# Minibinder variants against a putative methyltransferase from a viral metagenome

Target sequence: MKVFPVTVGHTSAGEPQRMGAAFWTERGMDVLGSRVRAENLHLGCGVDRQEFALGVDILPNVKPDVVCDCDVDGRRLHLPFRDNSFRCVFSHMFLEHIRDLMGLADECWRVLKPGGIFEAHIPWWSSHRTWGDPTHVRAFGPQSFVFWCHDKYRQAVVEGRPMTQMQRFADFEIMHAILILPKHLEGKGKEELDYMVEHLTNVVNSFWVRLRCIKEG

Starting minibinder: MSEAEKYRIFSGSPLFLKSLTKSAIKEDGDDENSVVVSVMDVDTGDIFRLTLTLDDDDEVSMDVKRIS

Backbone model:
Amino acid sequence: MKVFPVTVGHTSAGEPQRMGAAFWTERGMDVLGSRVRAENLHLGCGVDRQEFALGVDILPNVKPDVVCDCDVDGRRLHLPFRDNSFRCVFSHMFLEHIRDLMGLADECWRVLKPGGIFEAHIPWWSSHRTWGDPTHVRAFGPQSFVFWCHDKYRQAVVEGRPMTQMQRFADFEIMHAILILPKHLEGKGKEELDYMVEHLTNVVNSFWVRLRCIKEG
Amino acid sequence: MSEAEKYRIFSGSPLFLKSLTKSAIKEDGDDENSVVVSVMDVDTGDIFRLTLTLDDDDEVSMDVKRIS
């Protein structure tokens, strides 16, 4: 298989640094220069590579456009892309596998253009789908993306709420979120549905979230 | 329901909507090209039924009905 190396990241002092094996596949080289693919990044694309996006996955045999480990335990994650490269970064059933989630958030922020969009679809904490897959390492709930939003995090700290202290550069604004529910709930009243969503397991299946990248242009 | 309100529920990129639709059809589709999904808008608490359909060009159409 012919492979094409990509530029790896830089240290905090600005020096180039190799971040492990990251390379373009032959398919990925064919899509270089595509305006749509150059503007949209699909993290953890698996076999569902989209024609309208540049696909990244750790597994070469699912034939992404770029092979890259997006989650390096004990090391700072670095995506093999330049700052301000994408208008949209999205993932589908991916973030639950990531051990260094805030490292990924920082890299998503770095590679997004100012005002760029991050979107994700993730299993919900109270769904059995969160817990069944042995490769899942984290559950997601209503406050998970607060830590991606600098103003919300800083405000909580100022108000004396106990928040985990961490270094991060990512700054996003939560634009919208949607909960995915089972089909058979249509016949129930609003009060009953609100109670079920708030208090019962296996009602909310998954959720979708859309964030806007906040950075100077 | 206005067209703008209809698409606010799923105002994500068309790229994401297509990926979600294909996955949902595979898991619980009524046929090879369509699926029904119930959703809640987190901001309002409103619940909707979405009928998602793929055409021959893999473009998604979405019909929205408010449930609550």
């Amino acid at each position: 298989m012919k492979v094409f190396p990509v530029t790896v990241g830089h240290t905090s002092a600005g020096e180039p640094q190799r971040m492990g094996a990251a390379f373009w596949t032959e398919r990925g080289m064919d899509v270089l220069g595509s305006r749509v693919r150059a503007e949209n990044l699909h993290l953890g694309c698996g076999v569902d590579r989209q024609e309208f996006a540049l696909g990244v996955d750790i597994l070469p045999n699912v034939k992404p456009d770029v092979v890259c480990d997006c989650d390096v335990d004990g090391r700072r994650l670095h995506l093999p892309f330049r700052d301000n490269s994408f208008r949209c970064v999205f993932s589908h059933m991916f973030l639950e596998h990531i051990r260094d989630l805030m490292g990924l958030a920082d890299e998503c922020w770095r590679v997004l253009k100012p005002g760029g969009i991050f979107e994700a679809h993730i299993p919900w904490w109270s769904s059995h789908r969160t817990w069944g897959d042995p490769t899942h390492v984290r559950a997601f709930g209503p406050q998970s993306f607060v830590f991606w939003c600098h103003d919300k995090y800083r405000q909580a700290v100022v108000e004396g709420r106990p928040m985990t202290q961490m270094q991060r550069f990512a700054d996003f604004e939560i634009m919208h979120a949607i909960l995915i529910l089972p089909k058979h709930l249509e016949g129930k009243g609003k009060e009953e549905l609100d109670y079920m969503v708030e208090h019962l397991t296996n009602v909310v299946n998954s959720f979708w979230v859309r964030l806007r990248c906040i950075k100077e242009g | 329901m206005s067209e703008a309100e209809k698409y606010r529920i799923f105002s994500g990129s068309p790229l994401f909507l297509k990926s979600l639709t294909k996955s949902a059809i595979k898991e619980d589709g009524d046929d090879e090209n369509s699926v029904v999904v119930s959703v809640m808008d987190v901001d309002t608490g409103d619940i909707f039924r979405l009928t998602l359909t793929l055409d021959d060009d893999d473009e998604v159409s979405m019909d929205v009905k408010r449930i609550s």

All structures are modeled, and the effects on binding are estimates that no experiment has tested.

## Glu27 to Tyr, Met40 to Ser, Arg49 to Lys

With these mutations, the design is predicted to bind far more loosely than the parent sequence. In the parent, Glu27 on the second helix forms a salt bridge with target Arg129, Met40 on the first strand packs against target Leu179, and Arg49 only grazes target Glu186. Losing both charge pairing and packing could be costly, but the variant has no reliable pose to show it.

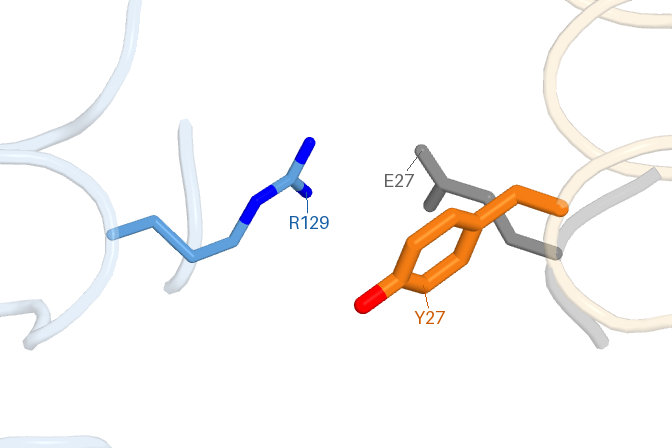
Glu27 to Tyr, laid onto the parent pose by target Arg129, with the old side chain gray, the new one orange and target residues blue. The close-ups each come from a single predicted structure, whose polar contacts are dashed; some don't hold up in repeat predictions, and the text doesn't count them.

## Lys18 to Asp

The predicted effect is a looser hold on the target. Lys18, on the second helix, rests against target Phe52; aspartate gives that up and sits near target Asp48. The binder shifts and its Lys22 pairs with Asp48, but like-charge repulsion probably outweighs the gain.

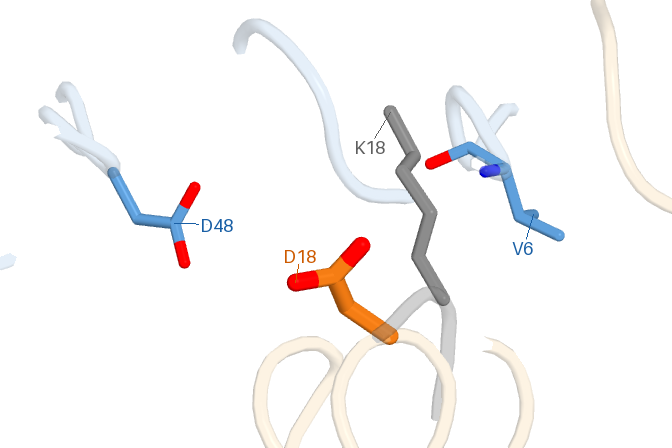
Lys18 to Asp near target Val6 and Asp48, with the parent laid onto the new pose.

## Leu15 to Ser, Phe16 to Tyr, Val42 to Ala

Should these mutations be adopted, the target is expected to be held far more weakly. In the parent, Leu15 touches target Asn40, Phe52 and Phe90, Phe16 touches target His121 and Trp208, and the loop residue Val42 touches target Ala177 and Leu179. No dependable pose emerges, plausibly because all three replacements are less hydrophobic.

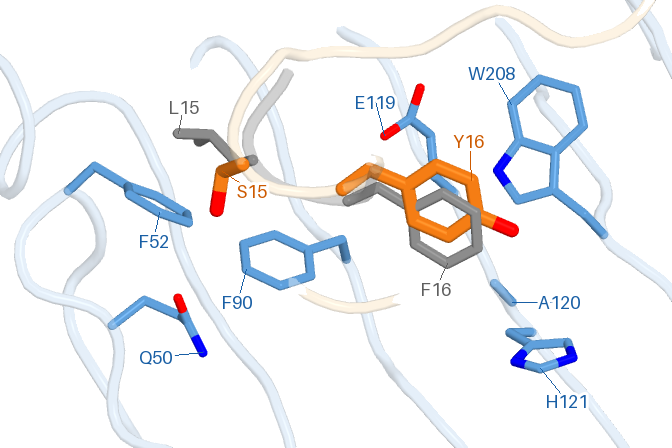
Phe16 to Tyr and Leu15 to Ser, laid onto the parent pose near target Phe52, Phe90, His121 and Trp208.

## Leu15 to Met, Lys18 to Arg, Met40 to Arg

Against the parent sequence, this variant wins on predicted affinity. Met15 keeps target Asn40 and Phe90 and trades Phe52 for Gln50, to which Arg18 also hydrogen bonds. Arg40 preserves the backbone pairing with target Leu179, packs against Val197 and forms salt bridges with Asp194 and Glu198. Long, flexible side chains seem to reach additional partners, though their contributions cannot be separated. This becomes the parent.

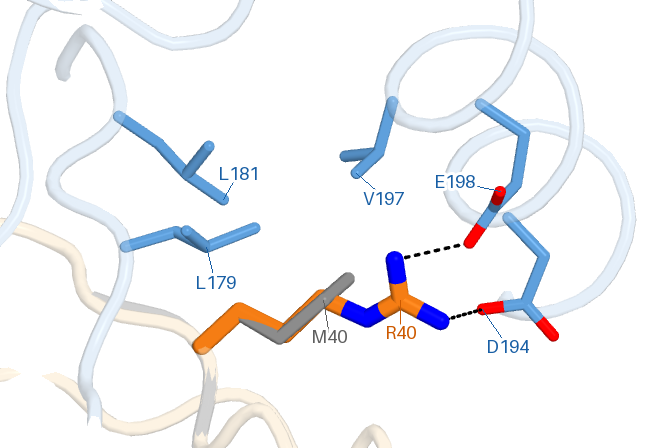
Met40 to Arg among target Leu179, Asp194, Val197 and Glu198.

## Phe10 to Val

For this variant, the modeled interface binds worse. Valine, on the first helix, still touches target Ile178 as phenylalanine does, but the binder shifts and loses hydrogen bonds to target Gln50 and Asp48, while gaining salt bridges elsewhere. The larger ring may help seat the helix.

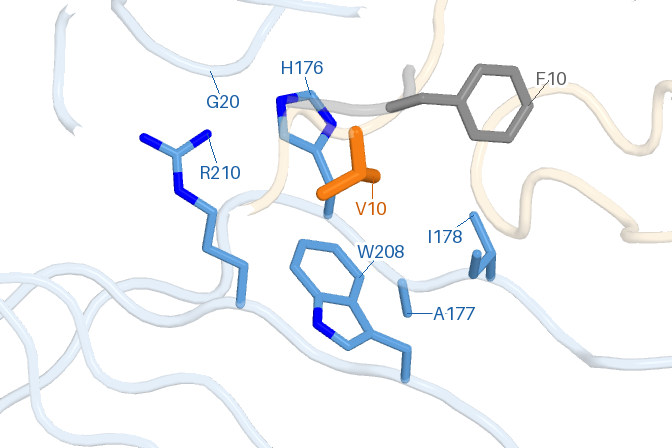
Phe10 to Val near target Ile178 and Trp208, with the parent laid onto the new pose.

## Glu27 to Asn, Asp30 to Glu, Ser68 to Asp

Together, these mutations are a predicted downgrade to binding. Glu30, in a loop, keeps the salt bridge to target Lys183, and terminal Asp68 adds a backbone hydrogen bond to target Lys190. Neutral Asn27, however, cannot replace the salt bridge to target Arg129. That loss is a likely contributor, alongside lost hydrogen bonds to target Gln50.

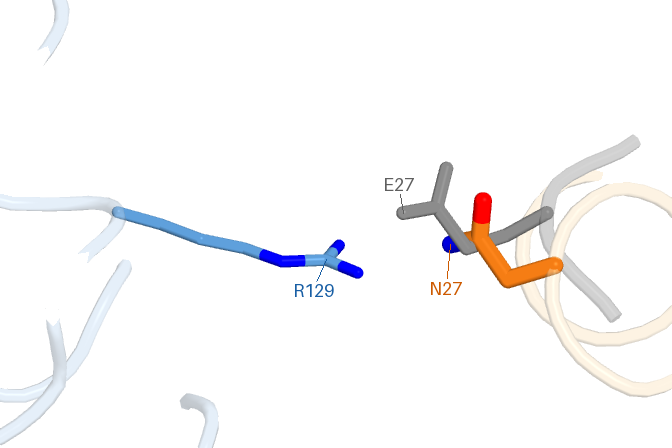
Glu27 to Asn beside target Arg129.

## Ser13 to Asn, Ser23 to Glu, Val42 to Met

This combination yields a looser predicted binder than the parent sequence. Asn13, in a loop, still hydrogen bonds to target Glu119, though no longer through its backbone, and Met42 retains valine's partners. On the second helix, Glu23 reaches target Met93 and Arg129, where serine only brushes His92. The pose shifts and binder Phe16, Leu20 and Glu27 each lose packing, which may outweigh the new salt bridge to Arg129.

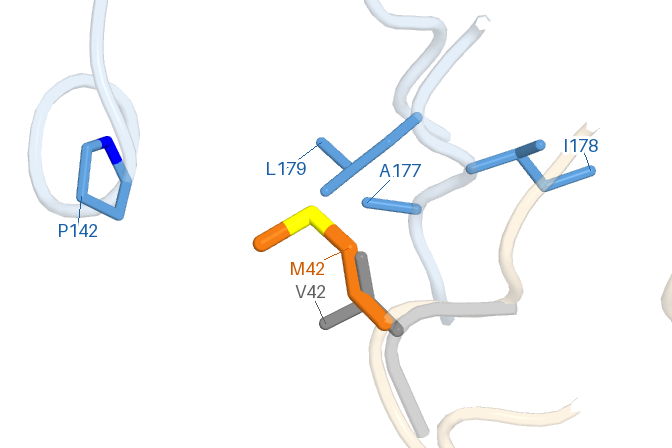
Val42 to Met near target Ala177 and Leu179, with the parent laid onto the new pose.

## Val36 to Thr, Val39 to Leu, Arg40 to Leu

The computed effect is a far looser hold. All three sit on the first strand, where Val36 packs against target Lys183 and Val39 against target Ile178 and Ile180. Leucine at binder position 40 cannot form arginine's salt bridges, and at 39 it lacks the β-branching that favors strands. With no trustworthy pose, the cause stays uncertain.

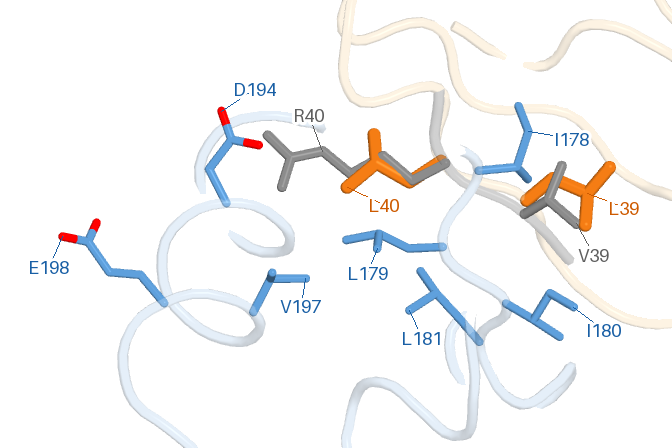
Arg40 to Leu and Val39 to Leu near target Ile178, Ile180, Asp194 and Glu198.

## Glu27 to Arg, Arg49 to Met, Ile67 to Phe

If these mutations are adopted, a weaker hold is expected. Arg27 puts a positive charge beside target Arg129, and Met49, on the second strand, gives up this parent's salt bridge to target Glu186. Neither residue at binder position 67 makes steady contact. The two lost charge pairs are the likeliest explanation.

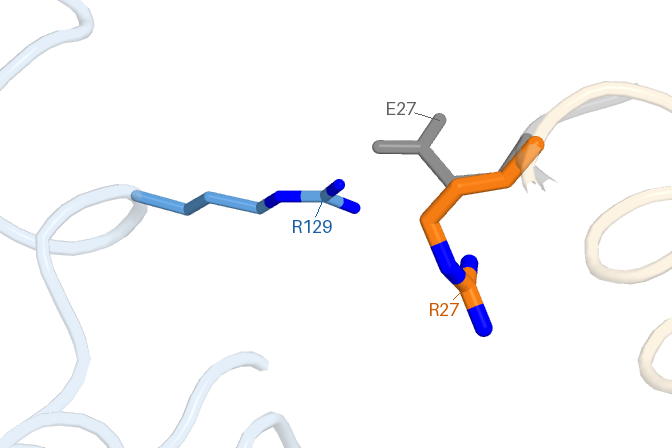
Glu27 to Arg beside target Arg129.

## Phe10 to Gln

Against the parent sequence, this variant loses on predicted affinity. Glutamine lets go of target Ile178, and new contacts between binder Ser23 and target His92 do not compensate. Taken with the valine result, this suggests that the site needs both bulk and hydrophobicity.

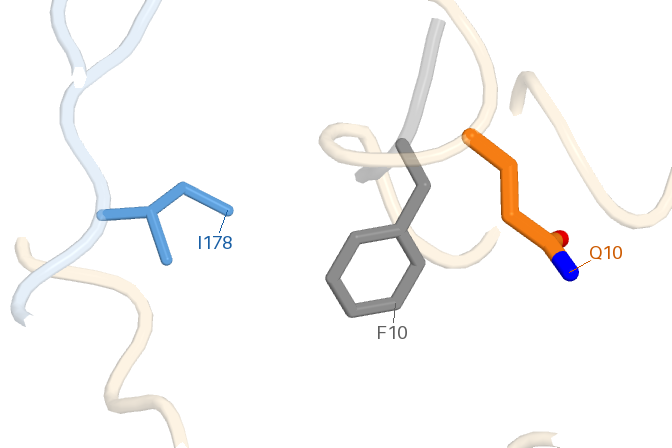
Phe10 to Gln beside target Ile178.

## Ser23 to Met, Ser38 to Val, Arg40 to Ile

Here the modeled interface binds better. Met23 packs against target Met93 and His121, beyond serine's reach. Val38 keeps the backbone pairing with target Leu181 and adds packing against Lys183 and Glu186. Ile40 surrenders arginine's salt bridges but stays paired with target Leu179 and touches Leu181. Added nonpolar contact and two strand-favoring residues probably repay the loss. All three carry forward.

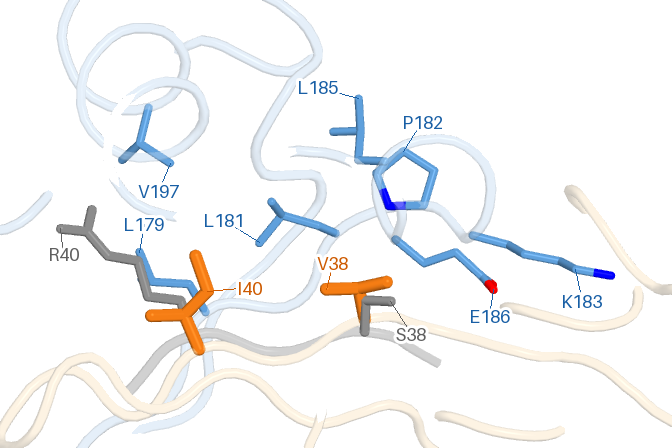
Arg40 to Ile and Ser38 to Val near target Leu179, Leu181, Lys183 and Glu186.

## Glu27 to Asp, Glu59 to Asn, Ser68 to Asn

Think of this set as a predicted upgrade to binding. In the current parent, Glu27 hardly reaches target Arg129; with the pose shifted, Asp27 restores the salt bridge. Asn59, on the third strand, removes a negative charge near target Glu51 and hydrogen bonds to target Arg49. Asn68, like serine, only skims target Lys190. Better charge matching is the probable benefit, and this variant becomes the parent.

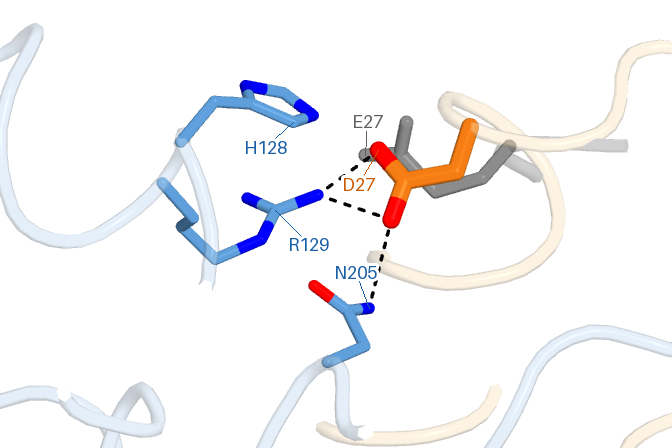
Glu27 to Asp near target His128, Arg129 and Asn205.

## Lys6 to Leu

This single mutation gives a tighter predicted binder than the parent sequence. Lys6, on the first helix, has no steady contact, and leucine only brushes target Ile178. The binder shifts, however, so that its Ile9 packs against target His176 and Trp208 and makes a backbone hydrogen bond to Arg210. The benefit appears indirect, through a better-seated helix. Leu6 is kept.

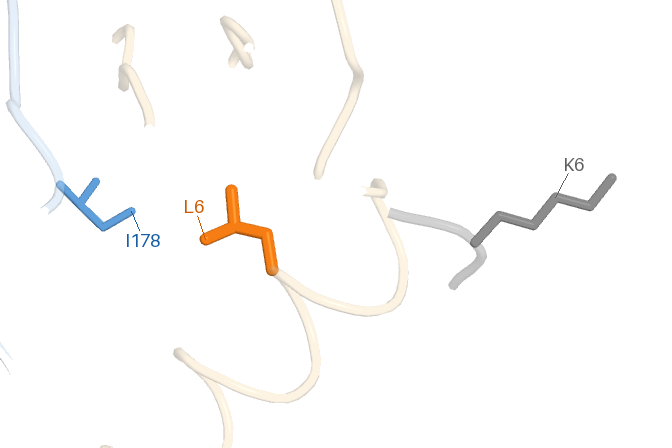
Lys6 to Leu beside target Ile178, with the parent laid onto the new pose.

## Ile9 to Lys, Met23 to Glu, Asp58 to Trp

The predicted effect is a looser hold. Lys9 hydrogen bonds to target His176 but loses Trp208 and Arg210. Glu23 forms a salt bridge with target Arg129 but leaves His121. Trp58, on the third strand, finds no steady partner, where aspartate grazes target Arg49. New polar contacts again seem a poor exchange for packing.

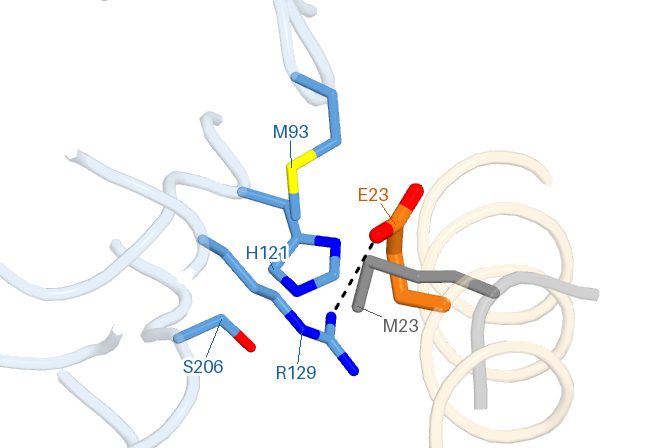
Met23 to Glu among target Met93, His121 and Arg129.

## Asp43 to Asn

With this mutation, the target is expected to be held about equally tightly. Either residue in this loop makes only marginal contact with target Met175, so the charge seems to matter little. Binder Met23 loses its contact with target Arg129 at no evident cost. The parent keeps Asp43.

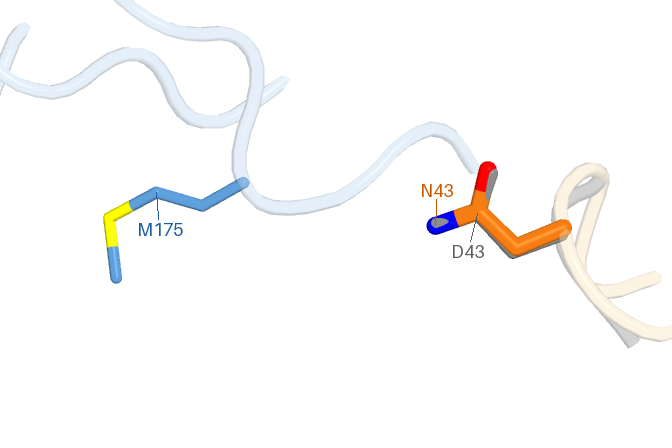
Asp43 to Asn beside target Met175.

## Pro14 to Val, Leu20 to Arg, Met23 to Trp

Against the parent sequence, this variant loses heavily on predicted affinity. All three lie on the second helix. Val14 leaves target Phe52, Arg20 abandons target His121 and Ile180, and Trp23 keeps none of methionine's contacts. The pose shifts, and binder Ile9 loses target His176 and Arg210. The charged and bulky replacements probably fit this helix face poorly.

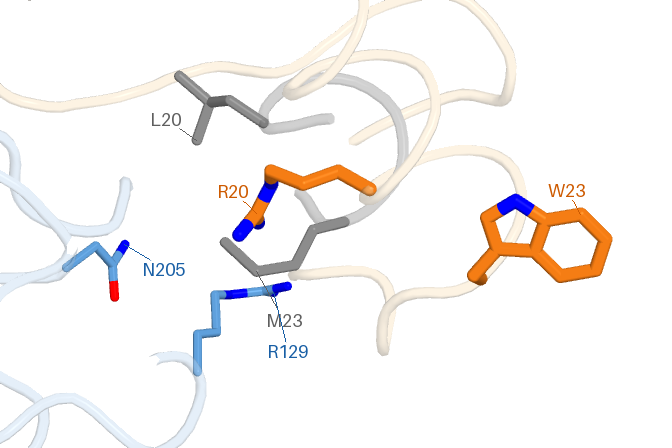
Met23 to Trp and Leu20 to Arg near target Arg129 and Asn205, with the parent laid onto the new pose.

## Final sequence and what the target wants

The best design is the Lys6 to Leu variant, which also carries Met15, Arg18, Met23, Asp27, Val38, Ile40, Asn59 and Asn68. Its modeled interface is confident, and it is predicted to bind far better than the starting minibinder.

Final minibinder: MSEAELYRIFSGSPMFLRSLTKMAIKDDGDDENSVVVVVIDVDTGDIFRLTLTLDDDDNVSMDVKRIN

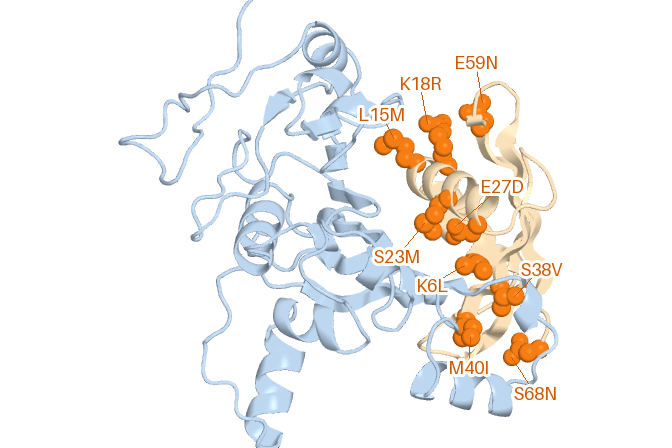
The final complex, with the target pale blue, the binder pale orange and side chains that differ from the start as orange spheres.

The predictions favor a binder strand whose residues 38, 40 and 42 pair through the backbone with target Leu181, Leu179 and Ala177, with β-branched nonpolar side chains at those positions and at 39. On the helices, they favor hydrophobic residues: Ile9 and Phe10 against target Trp208, Pro14 and Met15 against target Phe52, and Phe16, Leu20 and Met23 around target His121, with Leu6 apparently helping indirectly.

Around this core, the models favor acidic binder residues at 27 and 30 for target Arg129 and Lys183, and arginines at 18 and 49 for target Glu51 and Glu186. They disfavor an acid at binder position 18 and a small or polar residue at 10. Less certainly, since the mutations come in groups, they argue against losing the acid at 27, placing charges at 9, 20 or 23, and reducing hydrophobicity at 15, 16 or 42.